Biochemist: The target is a cupin from Pseudomonadota, possibly one domain of a larger protein, and the binder is an antibody Fv, numbered sequentially along each chain.

The target sequence: MRKSIRSRTFLTGAAALTLLVTTSSPVLADDGAAVEVLRTEELPGIPGKEAVMLTVTYPPGGSSMPHRHDAHVFVYVLEGSVVMQVDGEEPVTLRRGQTFHEKPSDVHRRSANASGTEPAKFLVFIVKDKGAPVSRPAE

The starting Fv: VH: QITLKESGPTLVKPTQTLTLTCTFSGFSLDAEFVFLSWIRQPPGKALEWLASIFSQDYKLYNPSLKSRLTVTKDTSKNQVVLTMTNMDPVDTATYYCARKYGSKSLYWGQGTLVTVSS VL: DIQMTQSPSSLSTSVGDRVTITCRASQDIITSLAWYQQKPGKAPKLLIYDASNLASGVASRFSGSGSGTDFTFTISSLQPEDVATYFCQQLSRSPFTFGQGTKLEIK

Computed backbone of the complex, before any changes:
Amino acid sequence: MRKSIRSRTFLTGAAALTLLVTTSSPVLADDGAAVEVLRTEELPGIPGKEAVMLTVTYPPGGSSMPHRHDAHVFVYVLEGSVVMQVDGEEPVTLRRGQTFHEKPSDVHRRSANASGTEPAKFLVFIVKDKGAPVSRPAE
Amino acid sequence: QITLKESGPTLVKPTQTLTLTCTFSGFSLDAEFVFLSWIRQPPGKALEWLASIFSQDYKLYNPSLKSRLTVTKDTSKNQVVLTMTNMDPVDTATYYCARKYGSKSLYWGQGTLVTVSS
Amino acid sequence: DIQMTQSPSSLSTSVGDRVTITCRASQDIITSLAWYQQKPGKAPKLLIYDASNLASGVASRFSGSGSGTDFTFTISSLQPEDVATYFCQQLSRSPFTFGQGTKLEIK
Repeated sequence: MRKSIRSRTFLTGAAALTLLVTTSSPVLADDGAAVEVLRTEELPGIPGKEAVMLTVTYPPGGSSMPHRHDAHVFVYVLEGSVVMQVDGEEPVTLRRGQTFHEKPSDVHRRSANASGTEPAKFLVFIVKDKGAPVSRPAE
Repeated sequence: QITLKESGPTLVKPTQTLTLTCTFSGFSLDAEFVFLSWIRQPPGKALEWLASIFSQDYKLYNPSLKSRLTVTKDTSKNQVVLTMTNMDPVDTATYYCARKYGSKSLYWGQGTLVTVSS
Repeated sequence: DIQMTQSPSSLSTSVGDRVTITCRASQDIITSLAWYQQKPGKAPKLLIYDASNLASGVASRFSGSGSGTDFTFTISSLQPEDVATYFCQQLSRSPFTFGQGTKLEIK
């Protein structure tokens, strides 16, 4: 009968398990937005307000939780396609070059990549109260 | 490789203040749309949401417990701390921290059982 | 506060059977509802988000439906590993309340 050596050859199979340690964690489990702030400016001609420009990137199948901005928000799609819906309105699918607007009173119910296979990216321009957060939970 | 772990005392006496720490890795609380919550579950009973910290430091508290709860963060240590004052035996529960970032991604710590008794 | 009423509180059925659990919200939550599975001594696991969407890595035998106040969770063909407690949570408005749970067992 062969081998306790073969159980150490199975240790070599455990070394193949060690090779799995070198693989990157699956990004599949985390589907949130990658947000990059590009610019923040005070607006001297508009007291108490500031403007923020940022980009949002969704991985394939990515999305944001329902949220609100308490601000005017303008969206311009840079890559891929996104679904945008505010409460009380129908969802819309936006492709590259298309735009969306959120009013200060809007609750953003859906913000999601429309594709399960391709990333999506959009530019966001926000006019908000100085010091207010970019977003907060829907309520 | 997102992880969360709750730590703190497992036994407290009535009237004492509980301090629990959620230590996490693989994400930043300063990112937008990150939602970290404290949730508890008394043995054999329903889960109860206690508090959350959202993105830039926006905090939410369960109104029935708000006078007893404080959530703070320490981004240099990747920690969120829950403080709950005036503990009572009815507060005996497993306490979890959980992080949501996107609609379908939710990570829980393993939980820590806190027993409140004399 | 939005109360979540879950039914039944316990259920015993056979492998291969269809399982249905309901959750009713006391106020309109649109589709802001999640379903969780919890095994003894473990943290909950997200199965369904936004009422009807499968979470990452969740088997296709699990499904959810509904909107407004009435929601249904279904296991199309019960497997032995599905023995657990199942519960819903509304995420429309704080406090983010949970249903009391449904304990699922196999006969």

Where does the antibody sit?

Structural biologist: Mostly on loops, around target residues 29–35, 61–67 and 134–139, with target R109 and R110 on a strand alongside. Every structure and outcome here is computed, and none is measured.

Biochemist: The first round is heavy-chain A31D, in CDR-H1, where the alanine has no lasting contact with the target. What happens?

Structural biologist: Predicted affinity rises sharply, and this becomes the current lead. The aspartate has no lasting contact either. Elsewhere, heavy-chain Y58 and L60 reach target E139, heavy-chain S105 settles against target D31, and heavy-chain Y101 leaves target D30. The effect may be indirect, since the contacts don't explain its size.

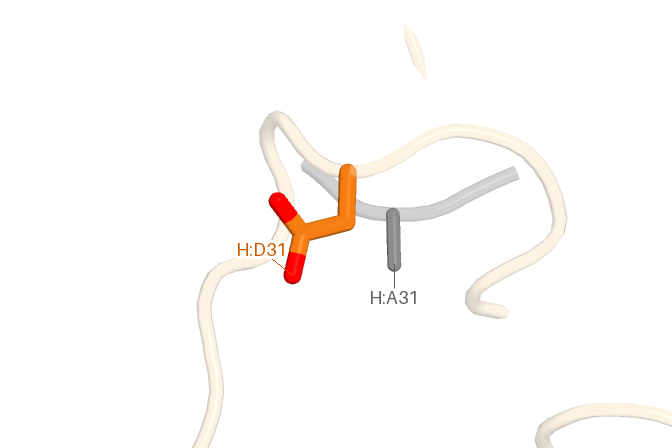
Heavy-chain A31D, with the old side chain gray and the new one orange; target residues, blue in these close-ups, are too distant to appear here. These views use one predicted model apiece and draw its polar contacts as dashes; some don't hold up in repeat predictions, and the text doesn't count them.

Biochemist: Next come heavy-chain Y101S and light-chain Y49N and L91W. What do the original residues touch?

Structural biologist: Heavy-chain Y101 lies against target G32 and A33, hydrogen-bonding to the A33 backbone. Light-chain Y49, in the framework, similarly grips target G61, and light-chain L91 meets target M65. Computed binding goes far down, with no reliable placement of the antibody. Lost aromatic surface or crowding by tryptophan could be responsible.

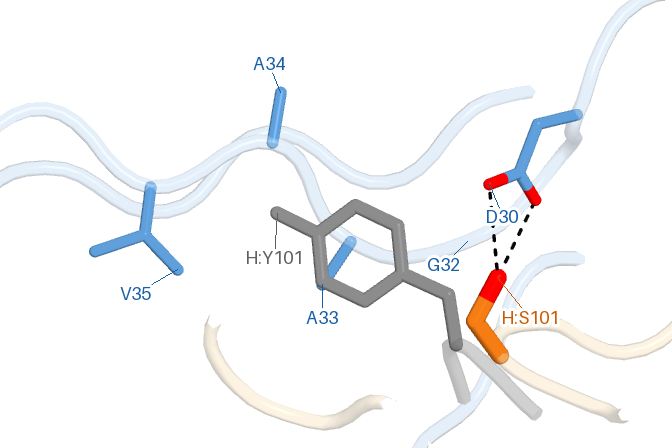
Heavy-chain Y101S beside target D30, G32, A33, A34 and V35.

Biochemist: What about light-chain S94F alone? That CDR-L3 serine only grazes target A138 and E139.

Structural biologist: It is predicted to be strongly deleterious, and no convincing complex forms. Those faint contacts explain little, though a phenyl ring may not fit beside the end of the target chain.

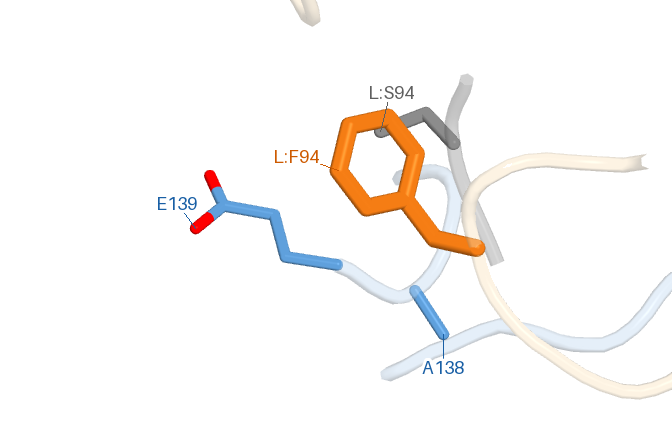
Light-chain S94F with target A138 and E139.

Biochemist: Now heavy-chain F35Y and L60I, with light-chain T31E.

Structural biologist: Heavy-chain F35 rests on target M65 and P137, heavy-chain L60 on target P137 and E139, and light-chain T31 brushes target R110. Predicted binding is much weaker, and the pose is uncertain. Packing around the proline may be sensitive to an added hydroxyl or shifted branch, but the glutamate could also matter.

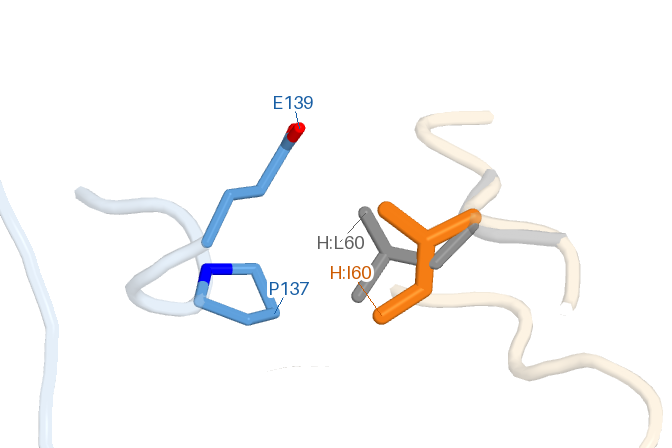
Heavy-chain L60I, laid onto the earlier design's pose, with target P137 and E139.

Biochemist: And heavy-chain S105Q with light-chain S32I and F96S?

Structural biologist: Heavy-chain S105 hydrogen-bonds to target D30 and touches target D31. Light-chain S32 skims target P66 and R109, while light-chain F96 presses on target M65. Predicted affinity falls steeply, leaving no dependable structure. Glutamine may be too long for the serine's hydrogen bond, and removing the ring may uncover the methionine.

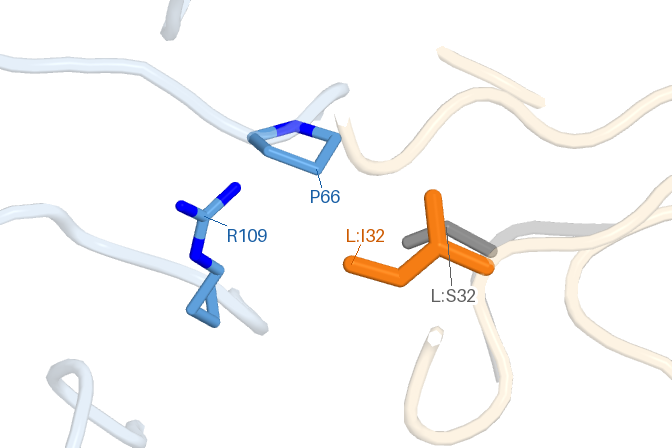
Light-chain S32I, superimposed on the earlier design's pose, near target P66 and R109.

Biochemist: The next round combines heavy-chain F54E and Y101A with light-chain D50Q.

Structural biologist: Heavy-chain F54 covers target R136 and P137, heavy-chain Y101 holds target G32 and A33, and light-chain D50 hydrogen-bonds to target S63. There is a large decrease in predicted affinity, and new contacts can't be assigned. Stripping away both rings plausibly costs packing, although no mutation is isolated.

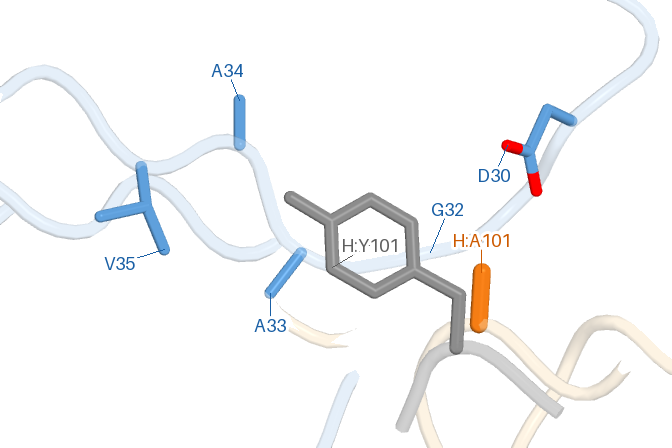
Heavy-chain Y101A, placed on the earlier design's pose, with target D30 and G32 through V35.

Biochemist: How about heavy-chain E32D? The CDR-H1 glutamate lies against target V35 and V134.

Structural biologist: Computed binding goes down a long way. Aspartate keeps target V134 but loses V35. Heavy-chain I2 and S105 also lose packing on target D30 and D31, respectively, and light-chain R93 loses its hydrogen bond to the target E139 backbone. The charge is unchanged, so reach probably matters: glutamate's extra methylene offers nonpolar surface to the valines.

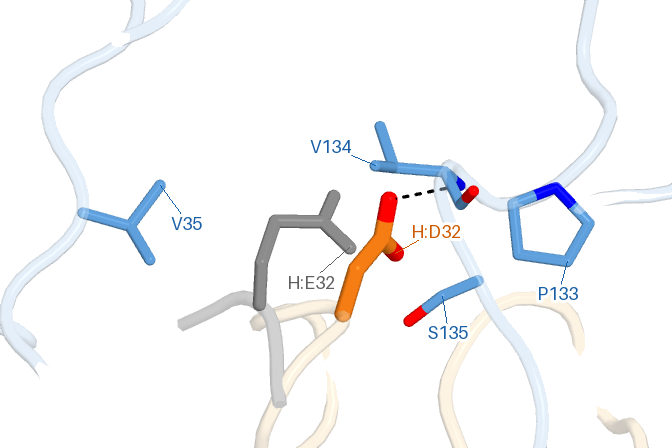
Heavy-chain E32D with target V35, P133, V134 and S135.

Biochemist: Then E32I, F54H and Q56L, all heavy-chain. Glutamate meets those valines, phenylalanine meets target R136 and P137, and glutamine touches target P133.

Structural biologist: Together they are predicted to be highly deleterious, with no trustworthy pose. Isoleucine lacks glutamate's reach and polar tip, and histidine is smaller and more polar than phenylalanine. Either might contribute.

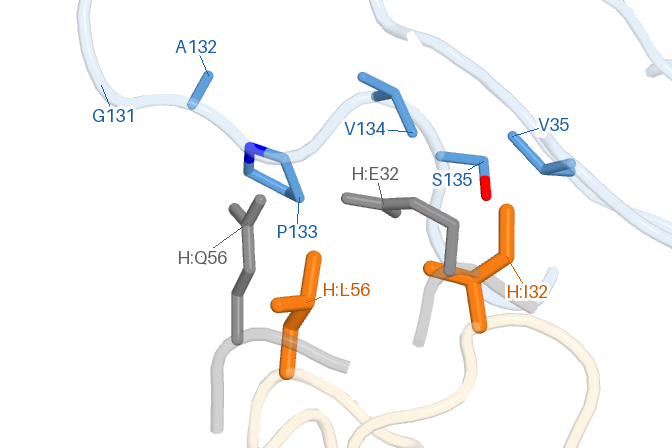
Heavy-chain E32I and Q56L near target V35 and G131 through S135.

Biochemist: What does heavy-chain E32R do alone, beside the same valines?

Structural biologist: Predicted binding is far weaker, and the antibody finds no settled position. Length alone seems insufficient, since arginine is long but also bulkier and oppositely charged. Taken with aspartate, this suggests a preference for glutamate's particular size and chemistry.

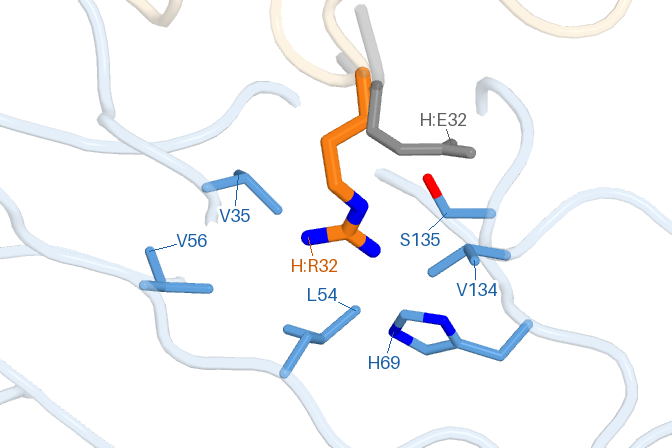
Heavy-chain E32R, laid onto the earlier design's pose, among target V35, L54, V56, H69, V134 and S135.

Biochemist: Next are heavy-chain Y58W and S103I, with light-chain S94F.

Structural biologist: Heavy-chain Y58 hydrogen-bonds to target R136 and E139 and lies over target R136 and P137. Heavy-chain S103 bonds to target S63 through both backbone and side chain, and light-chain S94 grazes target A138 and E139. Predicted affinity decreases greatly, without a credible complex. Light-chain S94F does that alone, so this says little about the others.

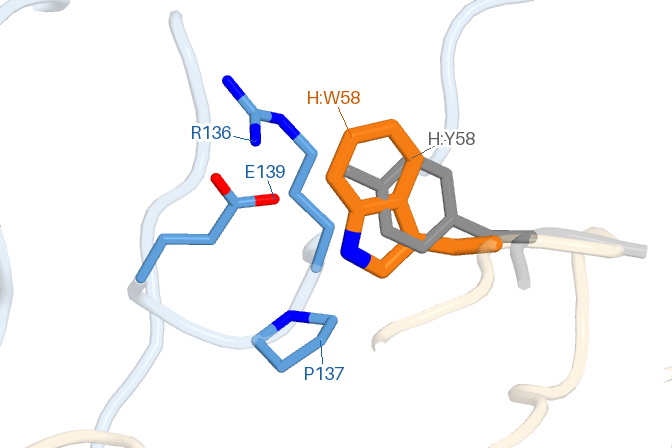
Heavy-chain Y58W beside target R136, P137 and E139.

Biochemist: And heavy-chain Y58W by itself, replacing that CDR-H2 tyrosine at target R136, P137 and E139?

Structural biologist: Computed binding again goes down sharply, and no clear pose emerges. Tryptophan is aromatic too, but wider and without the hydroxyl, so it probably can't reproduce the tyrosine's combination of packing and hydrogen bonding.

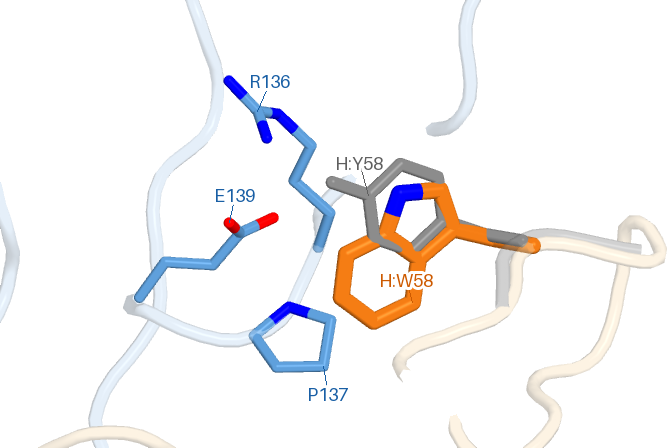
Heavy-chain Y58W, superimposed on the earlier design's pose, with target R136, P137 and E139.

Biochemist: Now heavy-chain E32I and Y101I, plus light-chain Y49L. The glutamate touches target V35 and V134, and the tyrosines bond to the target backbone at A33 and G61, respectively.

Structural biologist: Predicted affinity falls heavily, and the arrangement is unresolved. These aliphatic side chains can't form hydrogen bonds, a plausible cost, though their individual effects are unknown. The current lead still carries only heavy-chain A31D.

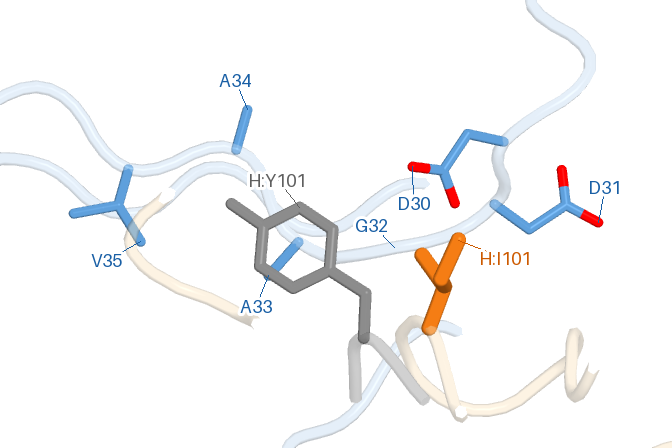
Heavy-chain Y101I, placed on the earlier design's pose, alongside target D30 through V35.

Biochemist: What about heavy-chain Q56L and S103L with light-chain F96Y? The originals touch target P133, S63 and M65, respectively.

Structural biologist: Predicted binding is stronger, and this becomes the current lead. Heavy-chain L103, in CDR-H3, hydrogen-bonds through its backbone to target D31 and S63 while spreading over target S63, S64 and M65. Light-chain Y96 stays on target M65, and heavy-chain L56 has no persistent contact.

Heavy-chain E32 gains a hydrogen bond to target S135, and heavy-chain F33 and Y101 pick up target H67 and D30, while heavy-chain I2, K104 and S105 give up some contact. Leucine's broader packing is a likely contributor, but the credit belongs to the set.

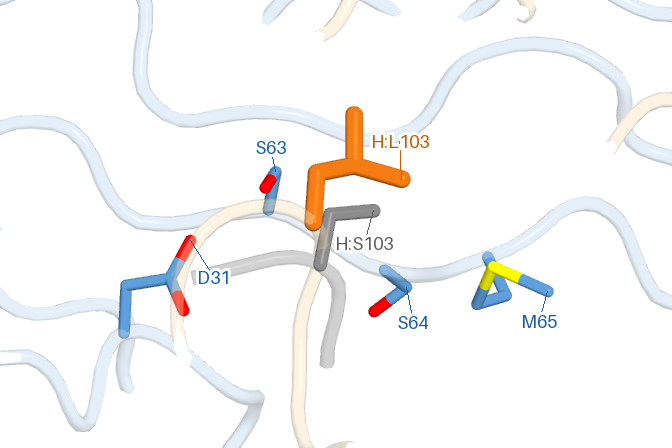
Heavy-chain S103L with target D31, S63, S64 and M65.

Biochemist: Then light-chain S94W. In the current lead, the serine's backbone hydrogen-bonds to the backbone of target A138.

Structural biologist: Predicted affinity decreases substantially. Tryptophan keeps that bond and leans on target E139, and light-chain R93 gains a salt bridge to target D87. However, heavy-chain L60 loses target E139, and heavy-chain E32 loses its bond to target S135. Together with the phenylalanine result, this suggests that a large ring here disturbs neighboring contacts.

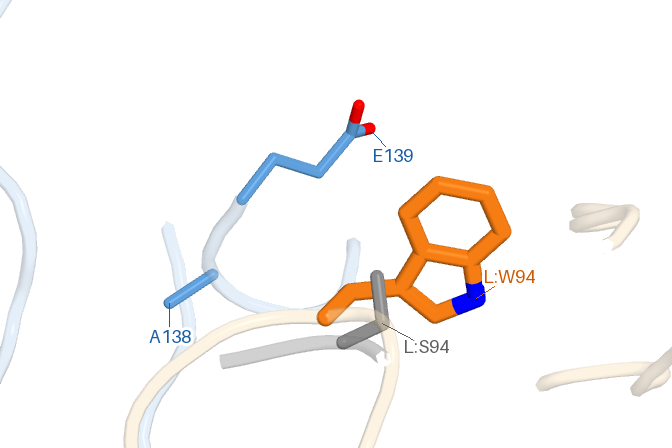
Light-chain S94W beside target A138 and E139.

Biochemist: Which design is best overall?

Structural biologist: The one carrying heavy-chain A31D, Q56L and S103L with light-chain F96Y. Its predicted binding is much stronger than the starting design's, and its interface is modelled with confidence.

Its sequence: VH: QITLKESGPTLVKPTQTLTLTCTFSGFSLDDEFVFLSWIRQPPGKALEWLASIFSLDYKLYNPSLKSRLTVTKDTSKNQVVLTMTNMDPVDTATYYCARKYGLKSLYWGQGTLVTVSS VL: DIQMTQSPSSLSTSVGDRVTITCRASQDIITSLAWYQQKPGKAPKLLIYDASNLASGVASRFSGSGSGTDFTFTISSLQPEDVATYFCQQLSRSPYTFGQGTKLEIK

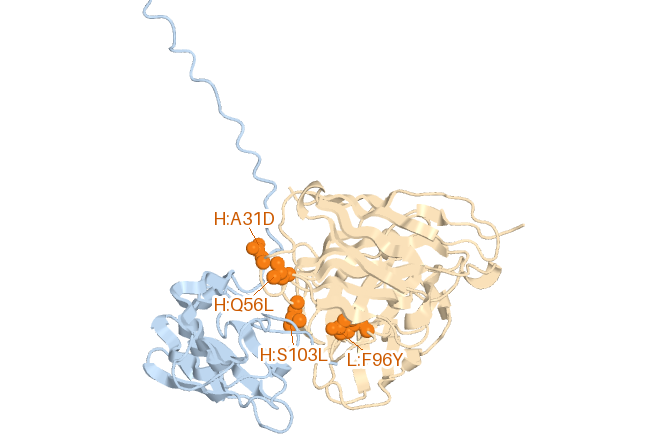
The whole final complex, with the target pale blue, the binder pale orange and side chains that differ from the start as orange spheres.

Biochemist: So what does this target want from a binder?

Structural biologist: The predictions favor aromatic and nonpolar packing edged with hydrogen bonds. Heavy-chain F35, F54, Y58 and L60 surround target P137, with tyrosine preferred over tryptophan at 58. Target M65 is covered by heavy-chain F35, K100 and L103 and light-chain L91 and Y96. Heavy-chain F33 and Y101 lie on target A33, and heavy-chain position 32 suits a glutamate spanning target V35, V134 and S135. Acidic target D30 takes a salt bridge from heavy-chain R99 and a hydrogen bond from heavy-chain S105.

They also favor aspartate at heavy-chain 31, and the heavy-chain leucines at 56 and 103 together with light-chain Y96. They disfavor large aromatics at light-chain 94 and a shorter or positive residue at heavy-chain 32. Replacing heavy-chain F54 or Y101, or light-chain Y49, looks costly too, though that evidence comes only from combined mutations.